Designing a small helical binder for the glycine cleavage system H protein

The site on the glycine cleavage system H protein poses a problem of mixed chemistry. Nonpolar side chains lie exposed on its strands and loops, with aspartates and glutamates close around them. A binder has to cover the greasy parts without stranding those acids, which are costly to take out of water unless they find a polar partner.

The target sequence is: MEKDLKFTTSHEWVRDNGDGTVTVGISDHAQGLLGDVVFVDLPEVDDEVTTGEGFSLVESVKAASDIYSPVTGVIVEINEELEDSPELVNEEPYESGWIARIKLSDSSELESLIPSDTYLESLDEE

The starting binder, 81 residues long, is: SLSELEQMKLLIKIYEESKTVEEFLEKTKKLMEKYEMSEFFRNLYETVKERKISREKLEKRIENLSKYVKRKEEEERRRNQ

The two are predicted to dock like this:
Amino acid sequence: MEKDLKFTTSHEWVRDNGDGTVTVGISDHAQGLLGDVVFVDLPEVDDEVTTGEGFSLVESVKAASDIYSPVTGVIVEINEELEDSPELVNEEPYESGWIARIKLSDSSELESLIPSDTYLESLDEE
Amino acid sequence: SLSELEQMKLLIKIYEESKTVEEFLEKTKKLMEKYEMSEFFRNLYETVKERKISREKLEKRIENLSKYVKRKEEEERRRNQ
Repeated sequence: MEKDLKFTTSHEWVRDNGDGTVTVGISDHAQGLLGDVVFVDLPEVDDEVTTGEGFSLVESVKAASDIYSPVTGVIVEINEELEDSPELVNEEPYESGWIARIKLSDSSELESLIPSDTYLESLDEE
Repeated sequence: SLSELEQMKLLIKIYEESKTVEEFLEKTKKLMEKYEMSEFFRNLYETVKERKISREKLEKRIENLSKYVKRKEEEERRRNQ
């Protein structure tokens, strides 16, 4: 499932949509660490973000965690479904649980992200 | 001591009794000063205060929390049958 995705060290995933935009969410590993998600503080469309910048917040019954942008660009779409159904982050982290779409300012930043196989190997080491 | 769900219900009640976010914060802070509250209770207080969450966004948090509590109470009822 996450075979074509890229990852960050803070457990965000990135899907290259092929049109100059990317979709961003948190990994299955991240949602497992968080526990039951009760709220997602979504960014706003047209927000500018920079790689490594916190742009969203996920709150669970166990923790509150900032979500850091994996890329530099502009938010072009947000998953408004998470306002009423934050549990989608737990149930479908790579599908309906996506957080935002970002129009890339610099597509070369994708090359700095962690390939899926490397990310999965890193989880075994904890 | 209060269970996690009971503390969540208390947050909901405090919101319903509060006219402003500031009043909500004052009431929750007073409880945290007198009693040992859960990490979730403290995290919600800190987020609302530090991020200056609007009344509208606080209401959405409370609505989602209410849904969560109902879901967990139903799960407990089924487990006890």

All structures here are models, and every verdict on binding is a prediction drawn from the modeled interface, not a measurement.

At the start, binder helix 3 lies against the target's V38, L57, S60 and V61, while helix 4 runs past the target's D36, F39, D41 and the stretch from E83 to P86. Helix 1 reaches target V61. Edits always refer to the binder, and each mutant is made from and compared with the working design, meaning the best one so far.

The first mutant is Y68→E. This helix 4 tyrosine hydrogen-bonds to target D36 and rests against the target's D36, V38 and V61. Predicted binding is much weaker, and the model cannot place the binder with confidence. There are no reliable new contacts to read, but trading a ring for a negative charge beside an aspartate and valines is plausibly unfavorable.

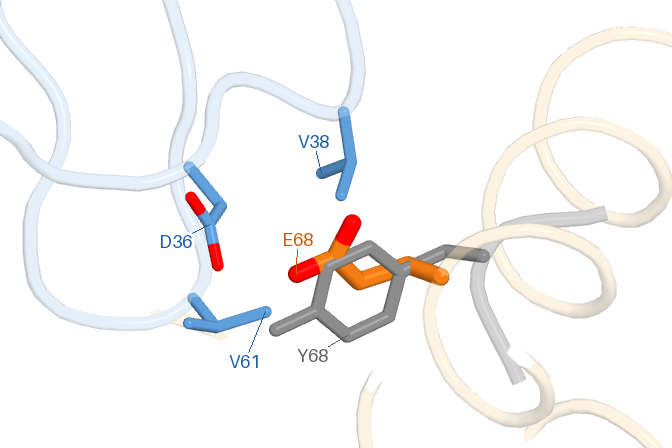
Y68→E near target D36, V38 and V61, with the old side chain gray, the new one orange and target residues blue. Only one of the repeated predictions is pictured each time, with dashes for its possible hydrogen bonds; some don't hold up in repeat predictions, and the text doesn't count them.

K57→I/R71→F changes helix 4 residues that form a salt bridge with target D41 and graze target E87, respectively. The pair is predicted to impair binding greatly. I57 meets target F39, while F71 finds no lasting partner. Binder R51 picks up D41, but binder K60 leaves F39, N64 loses its bond to the target's V38 backbone, and K72 its bridge to target D36. Removing positive charge near acids may be the cost, though the edits cannot be judged separately.

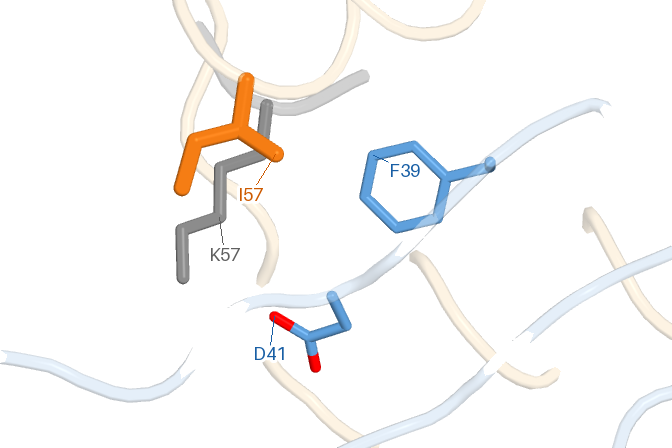
K57→I with target F39 and D41.

T47→V alters a helix 3 threonine that only skims the target's L57, E59 and A64. Predicted affinity is higher, and this becomes the working design. V47 settles against L57, and binder R61 gains a salt bridge to target D41, although K67 loses its bond to the target's D84 backbone. Valine has threonine's shape with a methyl in place of the hydroxyl, which probably suits the neighboring leucine.

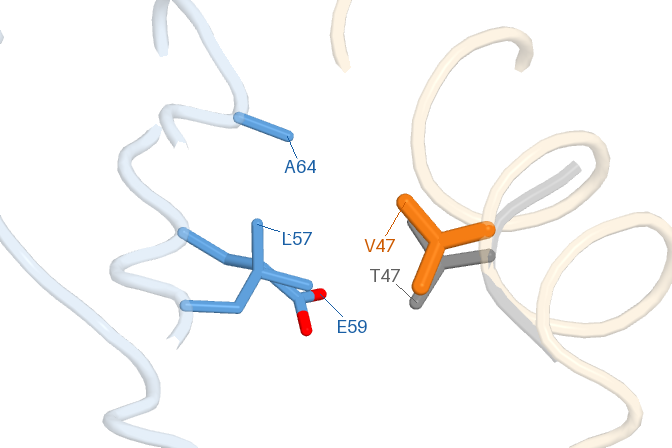
T47→V with target L57, E59 and A64.

R51→W replaces a helix 3 arginine that lies along target L57 and pairs with target D66. Predicted binding is far weaker. Tryptophan keeps the L57 contact and binder K67 regains the target's D84 backbone, but the link to D66 is gone. Covering the leucine seems insufficient when the aspartate goes unanswered.

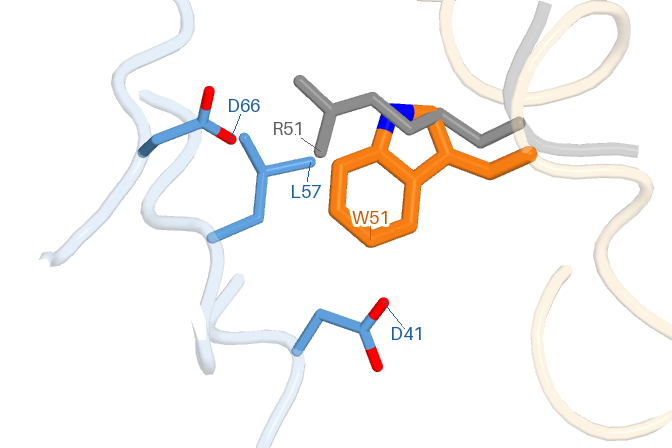
R51→W with target D41, L57 and D66.

In I53→F, the edited residue sits in the loop between helices 3 and 4, just brushing target D41. The edit is predicted to impair binding severely. The new ring reaches target F39, and binder K67 again bonds to the target's D84 backbone. However, binder K60 comes off the target's F39 and E83, and R61 loses D41. The added bulk may disturb how helix 4 sits.

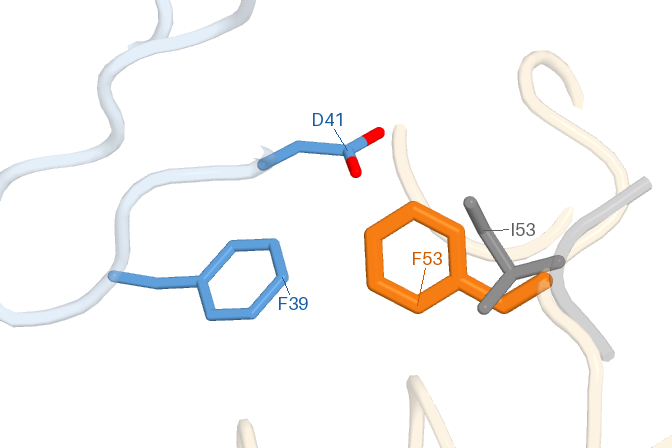
I53→F with target F39 and D41.

F40→Q edits the helix 3 ring that lies against the target's V38, S60 and V61. Predicted affinity is much lower. Glutamine still touches V61 and hydrogen-bonds to the target's K62 backbone, but it gives up V38 and S60, and the bridge from binder R61 to target D41 breaks. A new hydrogen bond apparently cannot repay the lost nonpolar coverage.

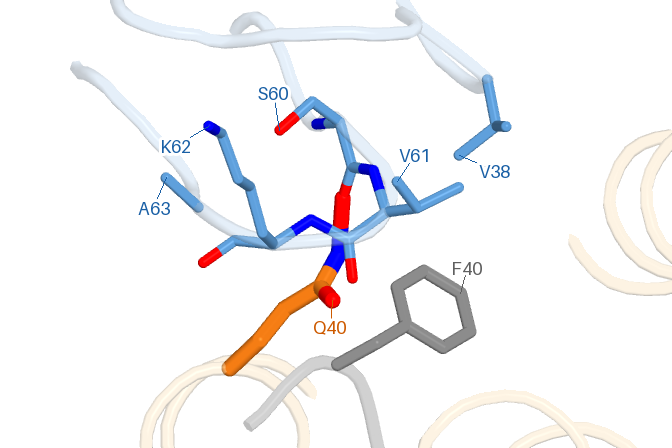
F40→Q with target V38, S60, V61, K62 and A63.

K60→T shortens a helix 4 lysine that contacts the target's F39, E83 and D84 and forms a salt bridge with D84. Predicted binding is weaker. Threonine only grazes E83, and a restored bond from binder K67 to the D84 backbone does not compensate. Lysine likely serves in two ways, with its carbon chain against the ring and its charged tip at the acid.

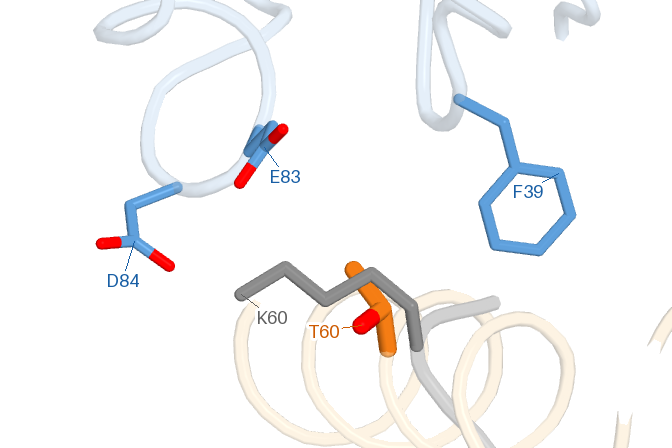
K60→T with target F39, E83 and D84.

R51→Y returns to the arginine spanning target L57 and D66. This edit is predicted to impair binding, though less than tryptophan did. Tyrosine keeps the L57 contact and offers D66 a hydrogen bond. The ordering suggests that a salt bridge serves this aspartate best, a neutral hydrogen bond less well, and no bond worst.

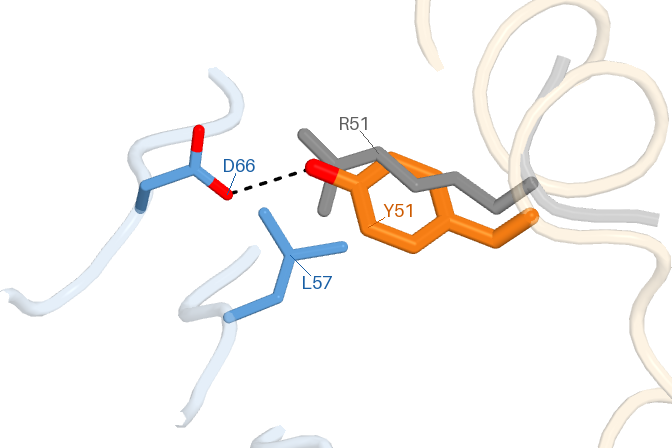
R51→Y with target L57 and D66.

V47→M/I53→F changes both the valine against target L57 and the loop isoleucine near target D41. Predicted affinity is far lower. M47 extends across the target's F39, L57 and E59, and F53 also meets F39. Binder K67 regains the target's D84 backbone, but K60 loses F39, R61 loses D41, and N64 loses the target's V38 backbone. Crowding around F39 is a plausible cause. Since I53→F was very damaging alone, methionine's own effect remains unclear.

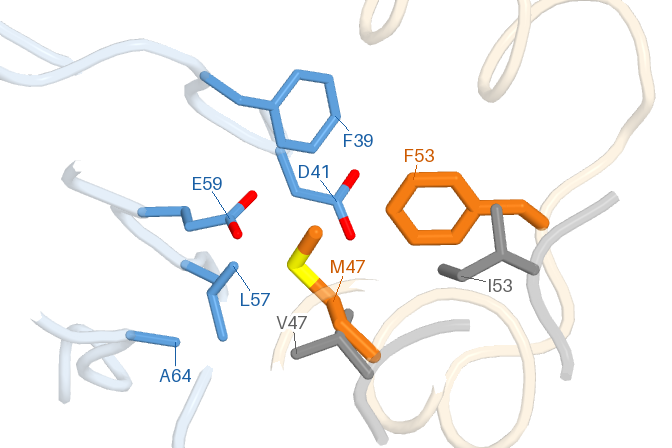
V47→M/I53→F with target F39, D41, L57, E59 and A64.

K57→L/N64→D edits the lysine paired with target D41 and a helix 4 asparagine that hydrogen-bonds to the target backbone at V38 and E83. Predicted binding is weaker for the pair. Binder L57 makes no persistent contact, and D64 touches target F39 without those backbone bonds. Binder M8 leaves target V61, and K60 loses the target's F39 and D84. Both edits make the binder more negative against an acidic surface, so either could be responsible.

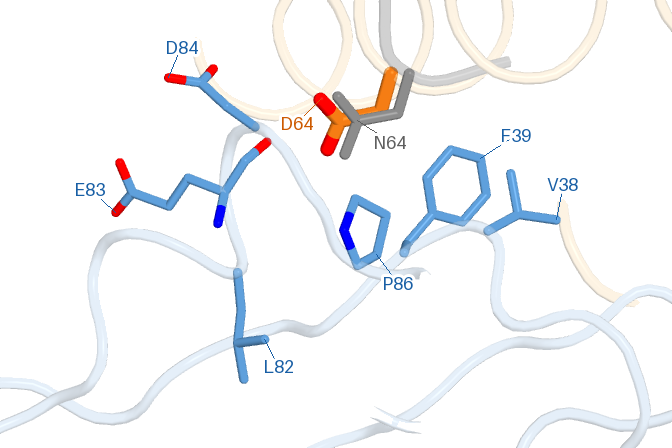
N64→D with target V38, F39, L82, E83, D84 and P86.

E46→R reverses the charge of a helix 3 residue that has no regular partner on the target. The edit is predicted to improve binding and joins V47 in the working design. Arginine only brushes target A64, so direct contacts do not explain the gain. Longer-range attraction to the acidic target is one possibility.

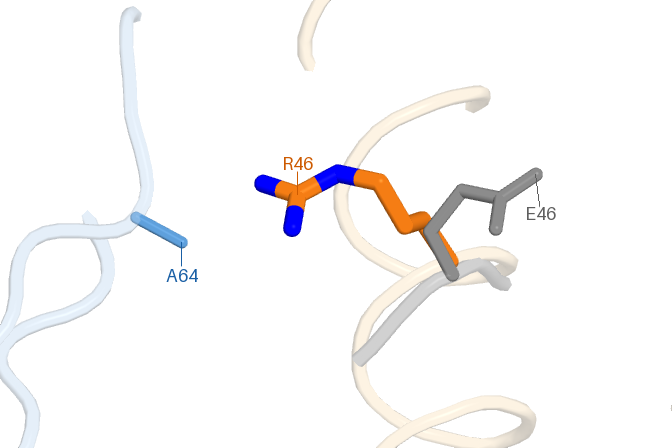
E46→R with target A64.

Y68→M revisits the tyrosine that covers target D36, V38 and V61 and hydrogen-bonds to D36. Predicted affinity is much lower. Methionine touches the same residues but cannot make the hydrogen bond. Binder K60 also loses target E83, and R61 its bridge to target D41. Nonpolar contact alone seems inadequate, perhaps because the hydroxyl or the ring's rigidity helps seat the helix.

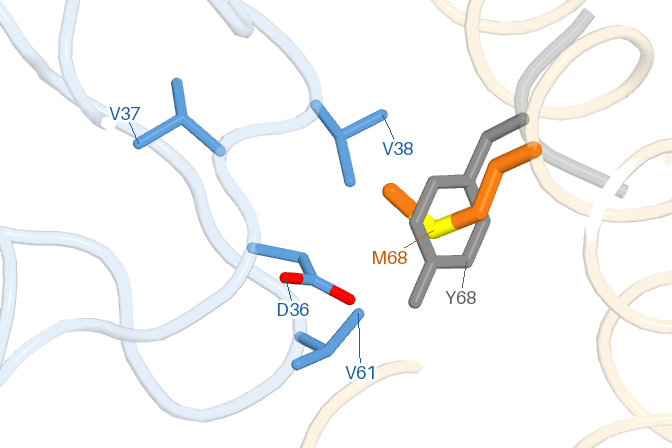
Y68→M with target D36, V37, V38 and V61.

Y68→K puts a positive charge in place of that same ring and its bond to target D36. Predicted binding is far weaker. Lysine makes only glancing contact with target V38 and V61 and forms no bridge to D36, while binder M8 slips off V61. A thin, flexible chain probably covers the valines poorly, whatever its charge.

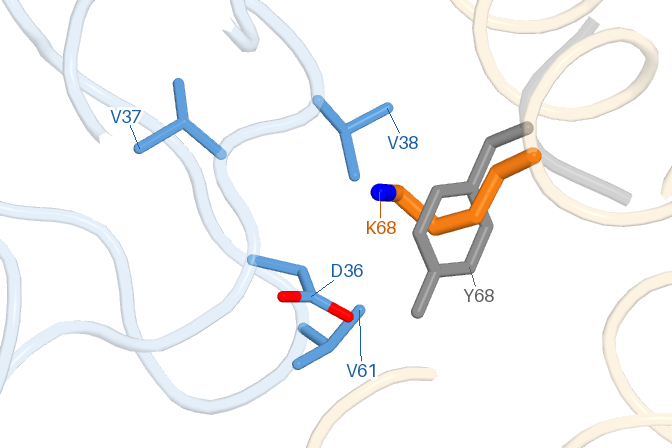
Y68→K with target D36, V37, V38 and V61.

M8→Y swaps the helix 1 methionine that leans on target V61. Predicted binding is stronger, and the working design takes on Y8. Tyrosine keeps the V61 contact, and a hydrogen bond appears between the backbones of binder F40 and target V61. The stiffer ring may hold this target loop more snugly against helix 3.

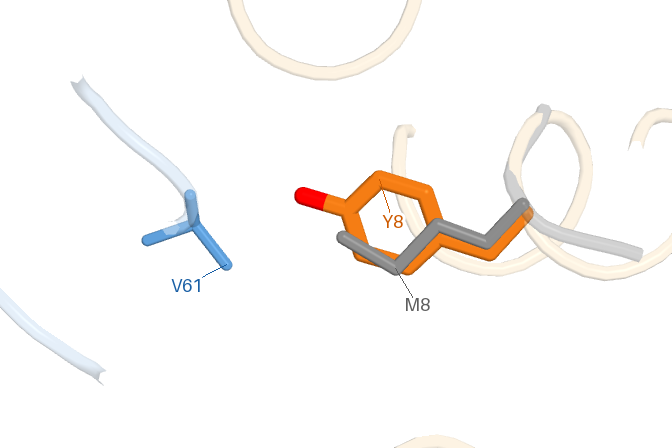
M8→Y with target V61.

E39→P/N64→L changes a helix 3 glutamate lying against target K62, along with the asparagine that bonds to the target's V38 and E83 backbone and touches V38 and P86. Predicted affinity is higher, and both edits are carried forward. P39 stays against K62, while L64 nestles among the target's F39, D84 and P86. Binder K60 now bonds to the E83 backbone, though K57 loses its bridge to target D41. Leucine may bury more nonpolar surface, and proline may stiffen the start of helix 3, but neither is tested alone.

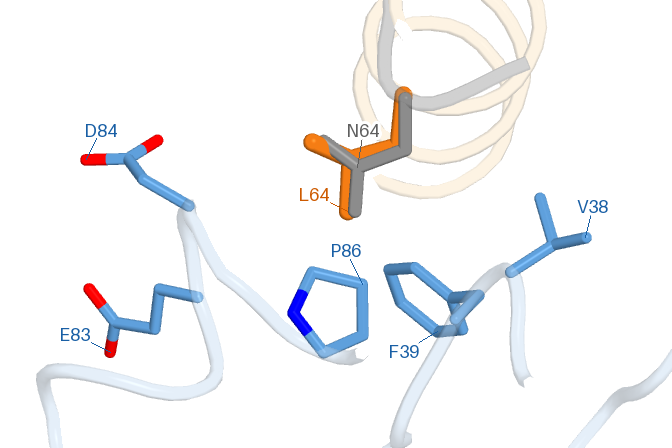
N64→L with target V38, F39, E83, D84 and P86.

N43→F enlarges a helix 3 asparagine that rests on target A64. It is predicted to impair binding greatly. The ring spreads along the target from S60 through A64, while binder P39 loses target K62 and F40 loses target V38. The extra contact seems to come from wedging into a space too small, at the neighbors' expense.

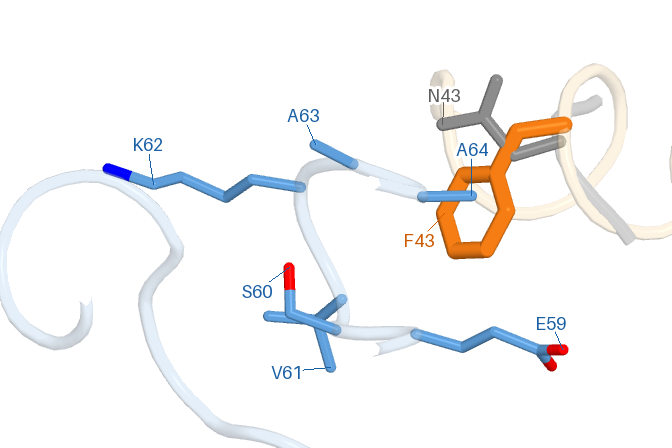
N43→F with target E59, S60, V61, K62, A63 and A64.

Y68→R offers arginine in place of the tyrosine at target D36, V38 and V61. Predicted binding is much weaker, and the model gives no trustworthy placement of the binder. Arginine could in principle pair with D36, but the losses with acidic, basic and nonpolar replacements suggest a need for ring and hydroxyl together.

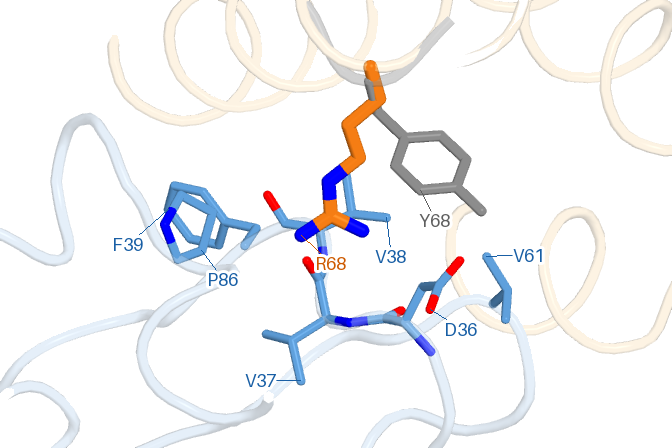
Y68→R laid onto the earlier design's pose, with target D36, V37, V38, F39, V61 and P86.

F40→A removes the ring from a residue that now contacts target V38 and V61 and shares a backbone hydrogen bond with V61. Predicted affinity is far lower. Alanine still touches V61 but loses V38 and the backbone bond. Binder P39, R61 and L65 also lose side-chain packing with target K62, E59 and V38, respectively. As with glutamine, the result suggests that a large nonpolar group here supports the surrounding interface.

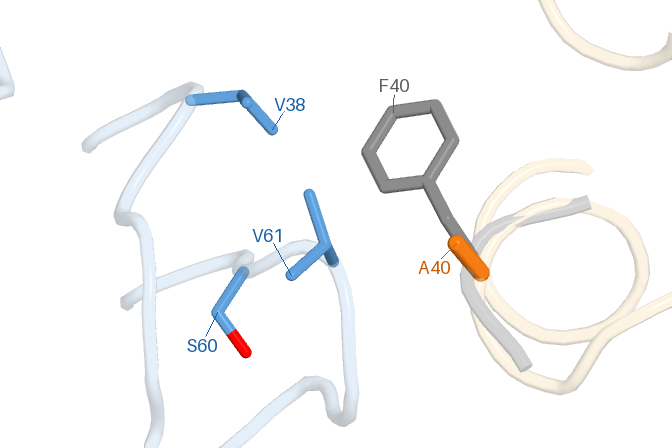
F40→A with target V38, S60 and V61.

The best design overall carries M8→Y/E39→P/E46→R/T47→V/N64→L. Its predicted binding is much stronger than that of the starting binder, and its interface is modeled with confidence.

Its sequence is: SLSELEQYKLLIKIYEESKTVEEFLEKTKKLMEKYEMSPFFRNLYRVVKERKISREKLEKRIELLSKYVKRKEEEERRRNQ

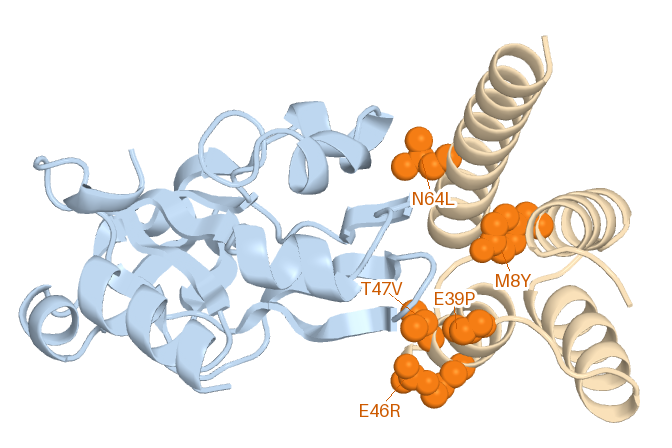
The whole final complex, with the target pale blue, the binder pale orange and side chains that differ from the start as orange spheres.

The predictions favor aromatic cover for the target's V38 and V61. Binder F40 and Y68 supply it, with Y68 also hydrogen-bonding to target D36, and Y8 adds a ring against V61. Target L57 is well served by a compact nonpolar residue at binder position 47. Leucine at position 64, beside target F39 and P86, and proline at position 39 are supported only as a pair.

Around these patches, the predictions favor long, positive side chains that can lie on nonpolar surface and still reach an acid. Binder R51 does this with target L57 and D66, and K60 with target F39 and D84. In the final model, binder R61 also pairs with target D41 and E59, R71 with E87, and K72 with D36, though none of these is tested alone. Arginine is preferred to glutamate at binder position 46 despite making little contact.

The changes to avoid, by these predictions, are replacing the rings at binder positions 40 and 68, removing the charges at 51 and 60, and adding bulky rings at 43 or 53. On this surface, a larger side chain can touch more of the target and still lower predicted affinity, probably because it unseats well-placed neighbors.